# Mutations in a minibinder directed at a ChrR-like cupin protein

A glycine in the middle of a helix is the most distinctive residue of this site, since it leaves a gap among the surrounding side chains. The helix, a neighbouring strand and nearby loops belong to the target, a ChrR-like cupin domain-containing protein from Pseudomonadota. All structures and binding effects described here were computed, and none was measured.

Target sequence: MSDAPNMSEQIAGQGGMIPAHGLTAAIHIGESDLPFVDLGDGSKLQLLQVDLNQGLWVVRTKFAPGYKVDKHYHTGSVFAVTLEGSWYYKEYPDYVNTKGSYLYEPAHSVHTLTVSEDNEGETDVWFAIYGANINVDDDGNVIGIVDAQSILAAYQGLCEAQGLSSEKVIVLGAPT

Starting binder sequence: SFDRLLEFFRRFLKGNGVREEDLEEFEREFERIRERNGGDDEISPEDFRRLFKLFQRIFFARRR

Predicted starting complex, target first:
């Protein structure tokens, strides 16, 4: 059984369109390997991974009690797992995310992330995000855009400004 | 130091297509923080958060 041909090797031999293995080893990031950078709005950001060709960005965020973000929508899908605390979208107040909750957001969803002022500690959420977050004002005008390339640049810059290392962020693909 | 931090943010924001008006606003806020601290190289945590909030707003602002 261990001598059977590897499927990855078979696929790679068919013209080289798909690498035999892609990554040759698992990549591990411990919680202390990358800093949580204070964003000044009641949140802290740890950037774990980007894929610049797919527009993927994977983050872990910590929100102070009472944190509110301006209304925004996503051009791609969002996946979230809540690690601690609680939060909800103002548009769906009955669907409170707590430890262990899984949230899927389809592309083009509009949301207002809300963290209760009554929370006793930080709310800790892991997100995988495809595409861009489009921040809008109350009139629906676009006031900001966050995507994999811009969040990587911002995280690297904020780390450098604070004398912190961002070198362990998993960066796949190439900037366009 | 304040000078090094300001130069970093100026280069970073300009290189990422931030509008000149927004860059000028950032520089004015940076100078106000410097004046408030009496030229000291240490920024209070609250001033640092104000600066980062302004950075966040102008860096992720819609660009054309």
């Amino acid at each position: 059984m261990s001598d059977a041909p590897n499927m990855s090797e078979q696929i790679a031999g068919q013209g080289g369109m798909i690498p035999a293995h892609g990554l040759t080893a698992a990549i591990h990031i411990g919680e202390s390997d990358l800093p949580f950078v204070d964003l000044g709005d009641g949140s802290k950001l740890q950037l774990l991974q980007v894929d610049l060709n797919q527009g993927l960005w994977v983050v872990r965020t910590k929100f102070a009690p009472g944190y509110k973000v301006d209304k925004h929508y996503h051009t791609g899908s969002v996946f979230a797992v809540t690690l601690e605390g609680s939060w909800y979208y103002k548009e769906y107040p009955d669907y409170v995310n707590t430890k262990g909750s899984y949230l899927y957001e389809p592309a083009h969803s509009v949301h207002t992330l809300t963290v209760s002022e009554d929370n006793e500690g930080e709310t800790d959420v892991w997100f995988a995000i495809y595409g861009a977050n489009i921040n809008v004002d109350d009139d629906g005008n676009v006031i900001g855009i966050v995507d994999a390339q811009s969040i990587l640049a911002a995280y690297q810059g904020l780390c450098e400004a604070q004398g912190l290392s961002s070198e362990k962020v998993i960066v796949l693909g190439a900037p366009t | 130091s304040f000078d090094r931090l300001l130069e970093f943010f100026r280069r970073f924001l300009k290189g990422n297509g931030v509008r000149e008006e927004d860059l000028e606003e950032f520089e004015r806020e940076f100078e106000r923080i410097r004046e408030r601290n009496g030229g000291d190289d240490e920024i209070s945590p609250e001033d640092f958060r104000r600066l980062f909030k302004l950075f966040q707003r102008i860096f992720f602002a819609r660009r054309r």

The 64-residue starting binder could not be placed reliably on the target. Each trial mutated the parent, meaning the best binder up to that point.

## Phe9 to Tyr

The predicted outcome of Phe9 to Tyr for engagement of the target was a loss. The mutation added a hydroxyl to a ring in the binder's first helix. Neither version had a dependable placement, so contacts could not explain the result.

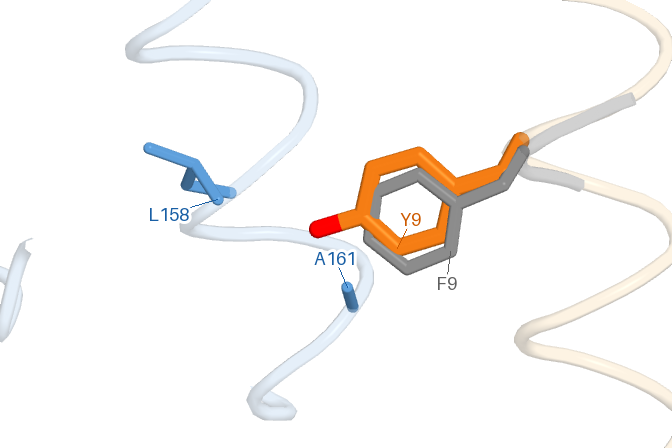
Phe9 to Tyr beside target Leu158 and Ala161, with the old side chain gray, the new one orange and target residues blue. Dashes in these pictures mark polar contacts in a single prediction; the description keeps to bonds found in a majority of the models.

## Arg62 to Pro

The complex with the Arg62 to Pro variant was predicted to hold together far more tightly than the parent's. The binder now took a defined position, with Pro62, in its terminal loop, against target Val142 and Ile143. A compact, rigid ring probably suited this hydrophobic patch better than a flexible, charged chain. The variant became the parent.

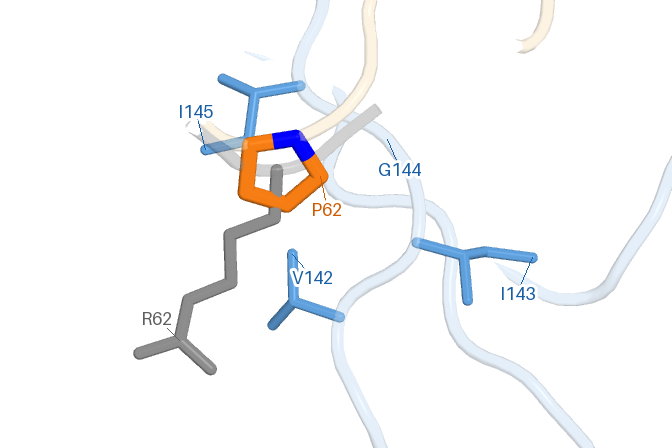
Arg62 to Pro beside target Val142, Ile143, Gly144 and Ile145.

## Phe12 to Ala and Phe55 to Arg

Put simply, Phe12 to Ala with Phe55 to Arg made the binder stick far less tightly in the prediction. Phe12, in the first helix, had covered target Gly157, while Phe55, in the third, had met target Ala154 and Leu158. The variant had no reliable placement. Either removing a ring or bringing charge to a nonpolar surface could have been responsible.

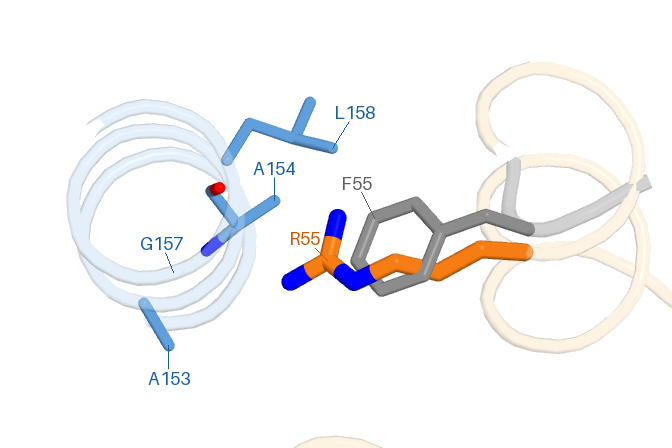
Phe55 to Arg, laid onto the parent's pose, near target Ala154, Gly157 and Leu158.

## Pro62 to Phe

The Pro62 to Phe variant was expected to bind far more weakly than the parent. Proline had rested on target Val142 and Ile143, whereas phenylalanine left the binder's position uncertain. Hydrophobicity alone was apparently insufficient, which pointed to proline's small size or backbone restraint.

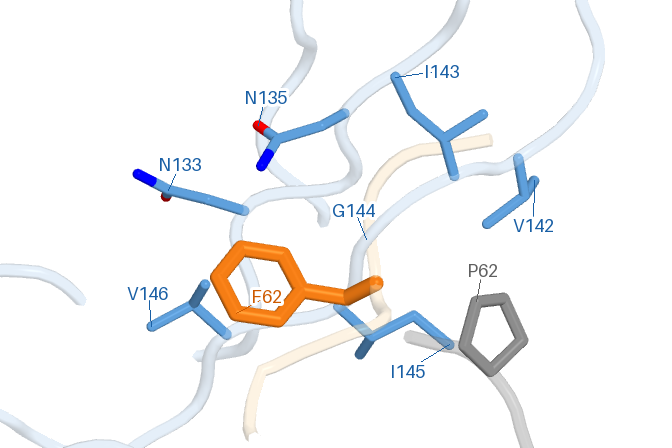
Pro62 to Phe, laid onto the parent's pose, near target Val142, Ile143 and Ile145.

## Arg49 to Val

Under Arg49 to Val, the modelled interaction was strongly disfavoured. Arginine had reached from the third helix to target Asp38 and Gly40, but valine met only Gly40. Binder Phe12 gained contact with target Ala153, while binder Phe60 lost its side-chain contact with target Ile145. A long, polar side chain seemed better matched to this acidic loop.

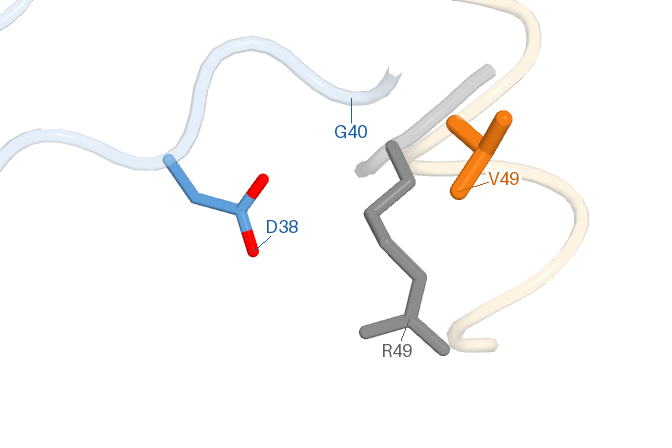
Arg49 to Val beside target Asp38 and Gly40.

## Phe12 to Gln

For Phe12 to Gln, the predicted outcome was a large loss of engagement. The ring had lain over target Gly157, and with glutamine the binding position became unresolved. Glycine exposes the helix backbone, which a broad, flat ring can presumably cover better than a flexible amide.

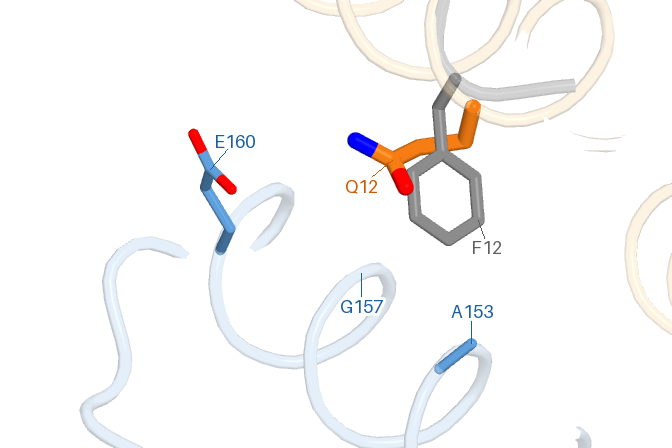
Phe12 to Gln, laid onto the parent's pose, near target Ala153, Gly157 and Glu160.

## Phe12 to Val and Glu42 to Asp

With Phe12 to Val and Glu42 to Asp, the complex was computed to be far less tight than the parent's. No dependable arrangement remained. Binder Glu42, in a loop, had made no lasting target contact, so losing the ring over target Gly157 was the likelier cause, although the pairing prevented proof.

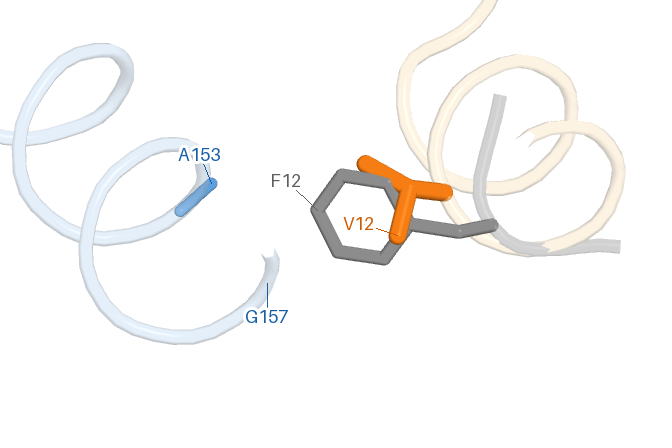
Phe12 to Val beside target Ala153 and Gly157.

## Phe52 to His and Phe60 to Tyr

In short, Phe52 to His with Phe60 to Tyr gave far weaker predicted binding. In the third helix, Phe52 had touched target Leu39, Leu158 and Gln162. Phe60 had formed a backbone-to-backbone hydrogen bond with target Ile145 and nestled among Ile145, Val146, Ser150, Ile151 and Ala154. The variant could not be positioned with confidence. Both mutations brought polar rings into largely nonpolar surroundings, and their effects could not be separated.

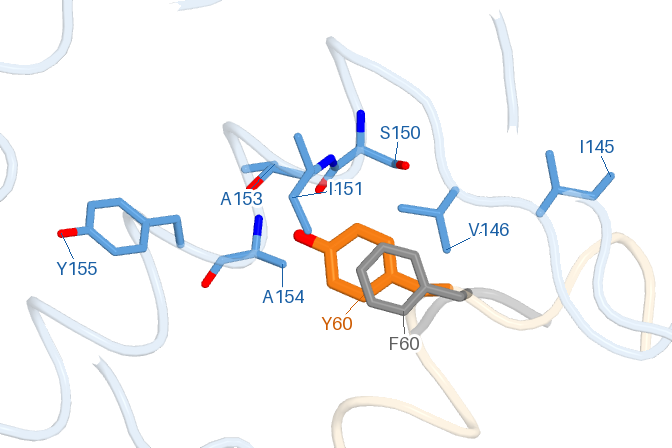
Phe60 to Tyr, laid onto the parent's pose, near target Ile145, Val146, Ile151 and Ala154.

## Arg49 to Trp and Phe55 to Tyr

The variant carrying Arg49 to Trp and Phe55 to Tyr was expected to bind far more weakly than the parent. Arg49 had met target Asp38 and Gly40, and Phe55 target Ala154 and Leu158, but the variant had no trustworthy placement. A bulky ring at the acidic loop, a hydroxyl against the nonpolar helix face, or both may have interfered.

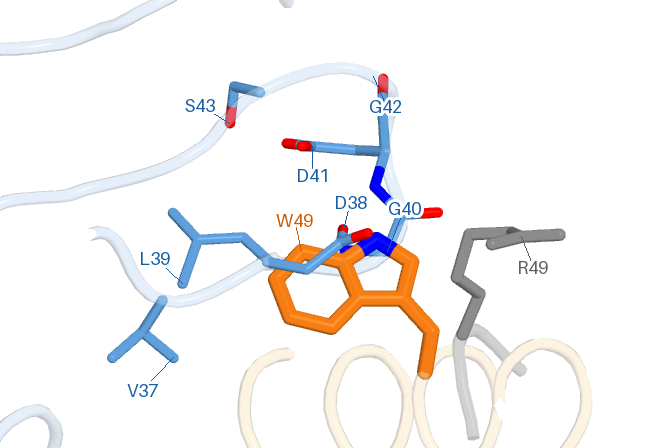
Arg49 to Trp, laid onto the parent's pose, near target Asp38, Leu39, Gly40 and Asp41.

## Phe52 to Thr

Under Phe52 to Thr, the predicted interaction was favoured. Threonine kept the contacts with target Leu39 and Leu158 and gave up that with Gln162. A small, branched side chain may have fitted between the leucines more comfortably than a ring. The mutation was carried forward.

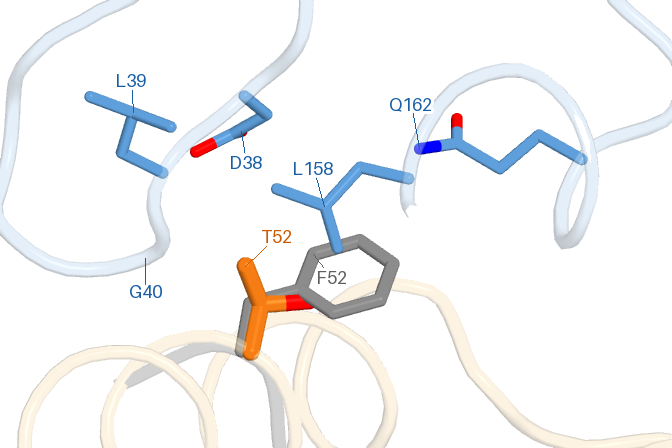
Phe52 to Thr beside target Leu39, Leu158 and Gln162.

## Asn16 to Gln

The computed outcome of Asn16 to Gln was a loss of engagement. Both amides, in the first helix, only grazed target Ala153. The extra length brought no new partner, and the contacts did not account for the decline.

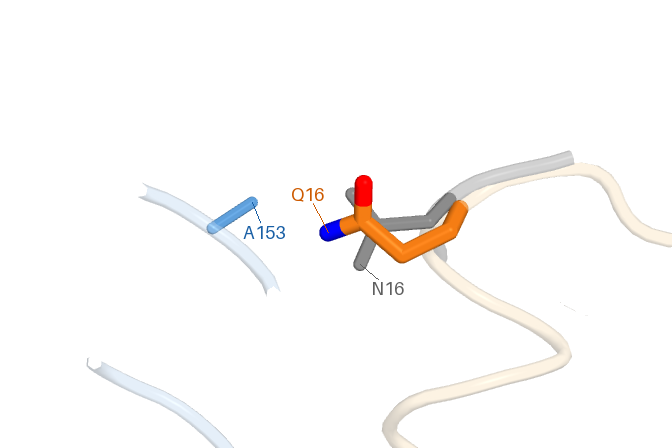
Asn16 to Gln beside target Ala153.

## Phe8 to Ile

The Phe8 to Ile variant was predicted to bind about as tightly as the parent. This first-helix position kept target Glu160 and Ala161 but lost Gly157. Binder Arg11 gained a salt bridge with target Glu160, and binder Phe12 reached target Gln156, while binder Phe9 lost target Leu158. These shifts may have cancelled out, and the parent was retained.

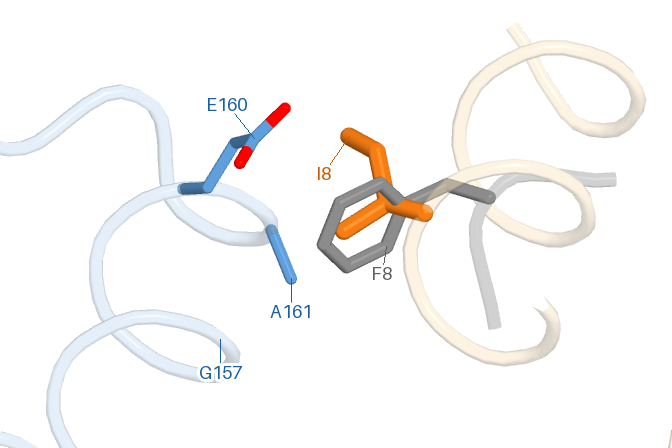
Phe8 to Ile beside target Gly157, Glu160 and Ala161.

## Phe8 to Ile and Phe59 to Leu

Put simply, Phe8 to Ile with Phe59 to Leu made the modelled binder stick more tightly. Ile8 kept only target Glu160, while Leu59, in the third helix, kept target Ala153 and Ala154 but not Ser150. The Arg11 salt bridge and the Phe12 contact with target Gln156 reappeared, and binder Arg4 formed a hydrogen bond to the target's Glu160 backbone. Binder Arg49 lost target Asp38, and binder Phe60 lost target Ile151.

Since Ile8 alone had been neutral, the gain probably required Leu59, whether by itself or in combination. Leucine may have sat more easily against the target's alanines. Both mutations were carried forward.

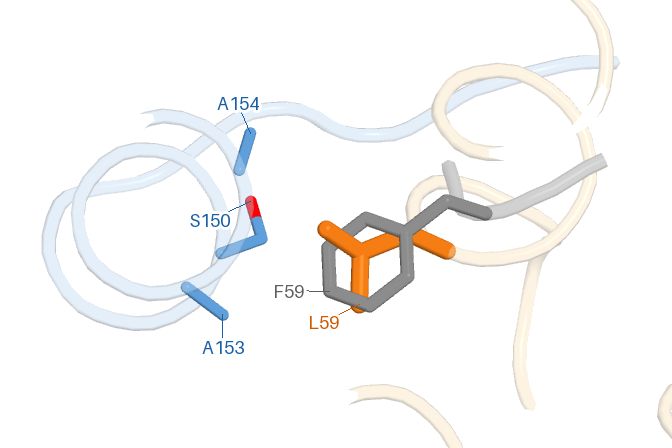
Phe59 to Leu beside target Ser150, Ala153 and Ala154.

## Leu59 to Arg

The Leu59 to Arg variant was expected to show far weaker binding than the parent. Leucine had covered target Ala153 and Ala154, and arginine left the binder without a settled position. The alanines' methyl groups presumably offered nothing to compensate for burying a charge.

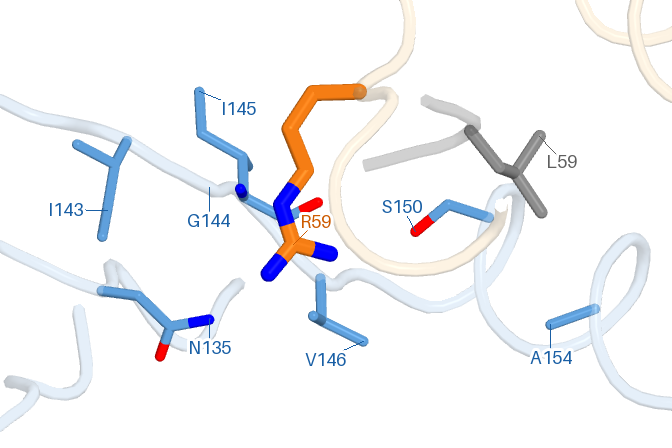
Leu59 to Arg, laid onto the parent's pose, near target Ile145, Val146, Ser150 and Ala154.

## Ala61 to Leu

Under Ala61 to Leu, the predicted interaction was essentially unaffected. Alanine, in the terminal loop, had no persistent target contact, and leucine merely brushed target Ile143. The position seemed too peripheral for the added bulk to matter, and the parent was kept.

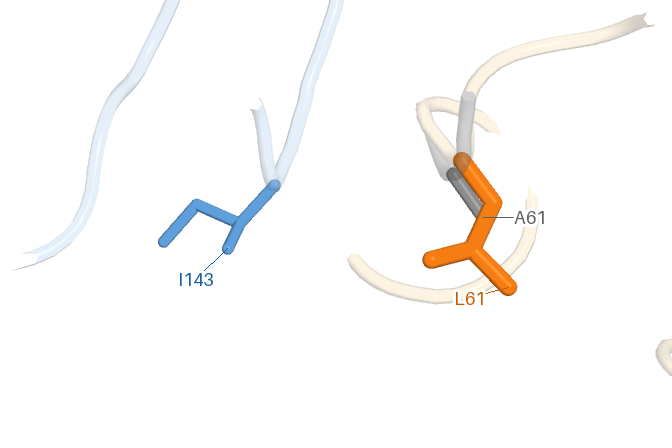
Ala61 to Leu beside target Ile143.

## Asn16 to Met and Phe48 to Thr

The predicted outcome of Asn16 to Met with Phe48 to Thr was a loss. Methionine extended the contact with target Ala153 to Gln149 and Ser150, whereas threonine, in the third helix, gave up phenylalanine's contact with target Gln162. Either mutation could have been responsible, and the pair was not retained.

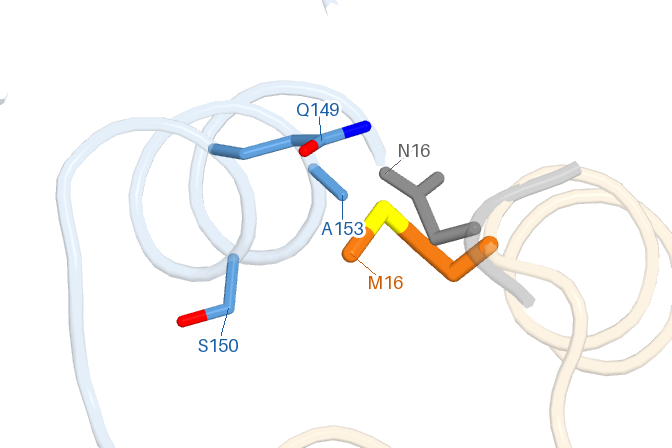
Asn16 to Met beside target Gln149, Ser150 and Ala153.

## What the target asks of a binder

The best design combined Arg62 to Pro, Phe52 to Thr, Phe8 to Ile and Phe59 to Leu. It had a confidently modelled interface and far better predicted binding than the start.

Final binder sequence: SFDRLLEIFRRFLKGNGVREEDLEEFEREFERIRERNGGDDEISPEDFRRLTKLFQRILFAPRR

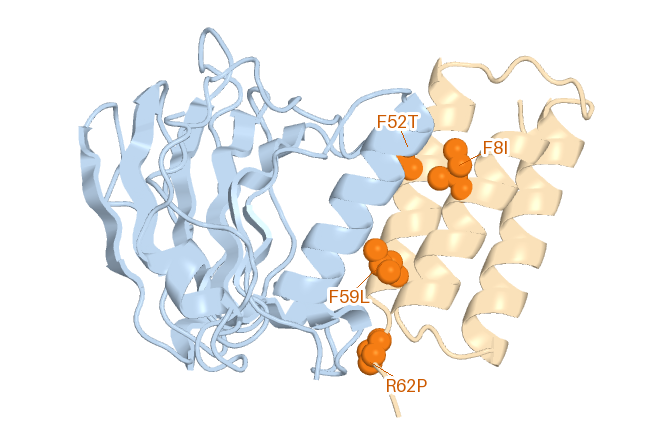
The final complex, with the target pale blue, the binder pale orange and side chains that differ from the start as orange spheres.

The predictions favoured a largely nonpolar cover for the target's helix. Binder Phe12 lay over target Gly157, binder Phe9 and Phe55 met target Leu158, and binder Leu59 covered target Ala153 and Ala154. Along the target's strand, binder Phe60 hydrogen-bonded to the Ile145 backbone, and the compact Pro62 rested on Val142 and Ile143. The small Thr52 suited the space between target Leu39 and Leu158.

Long, polar side chains lined the edges. Binder Arg4 and Arg11 engaged target Glu160, while binder Arg49 and Gln56 hydrogen-bonded to the backbone of target Gly40 and Leu39, respectively.

The predictions argued against removing the ring at binder position 12, shortening Arg49 to valine, placing arginine at 59, or putting arginine or phenylalanine at 62. Tyrosine at 9 and glutamine at 16 were also disfavoured, whereas changes at 48, 55 and 60 were tested only in losing pairs and remained suspect without being individually implicated.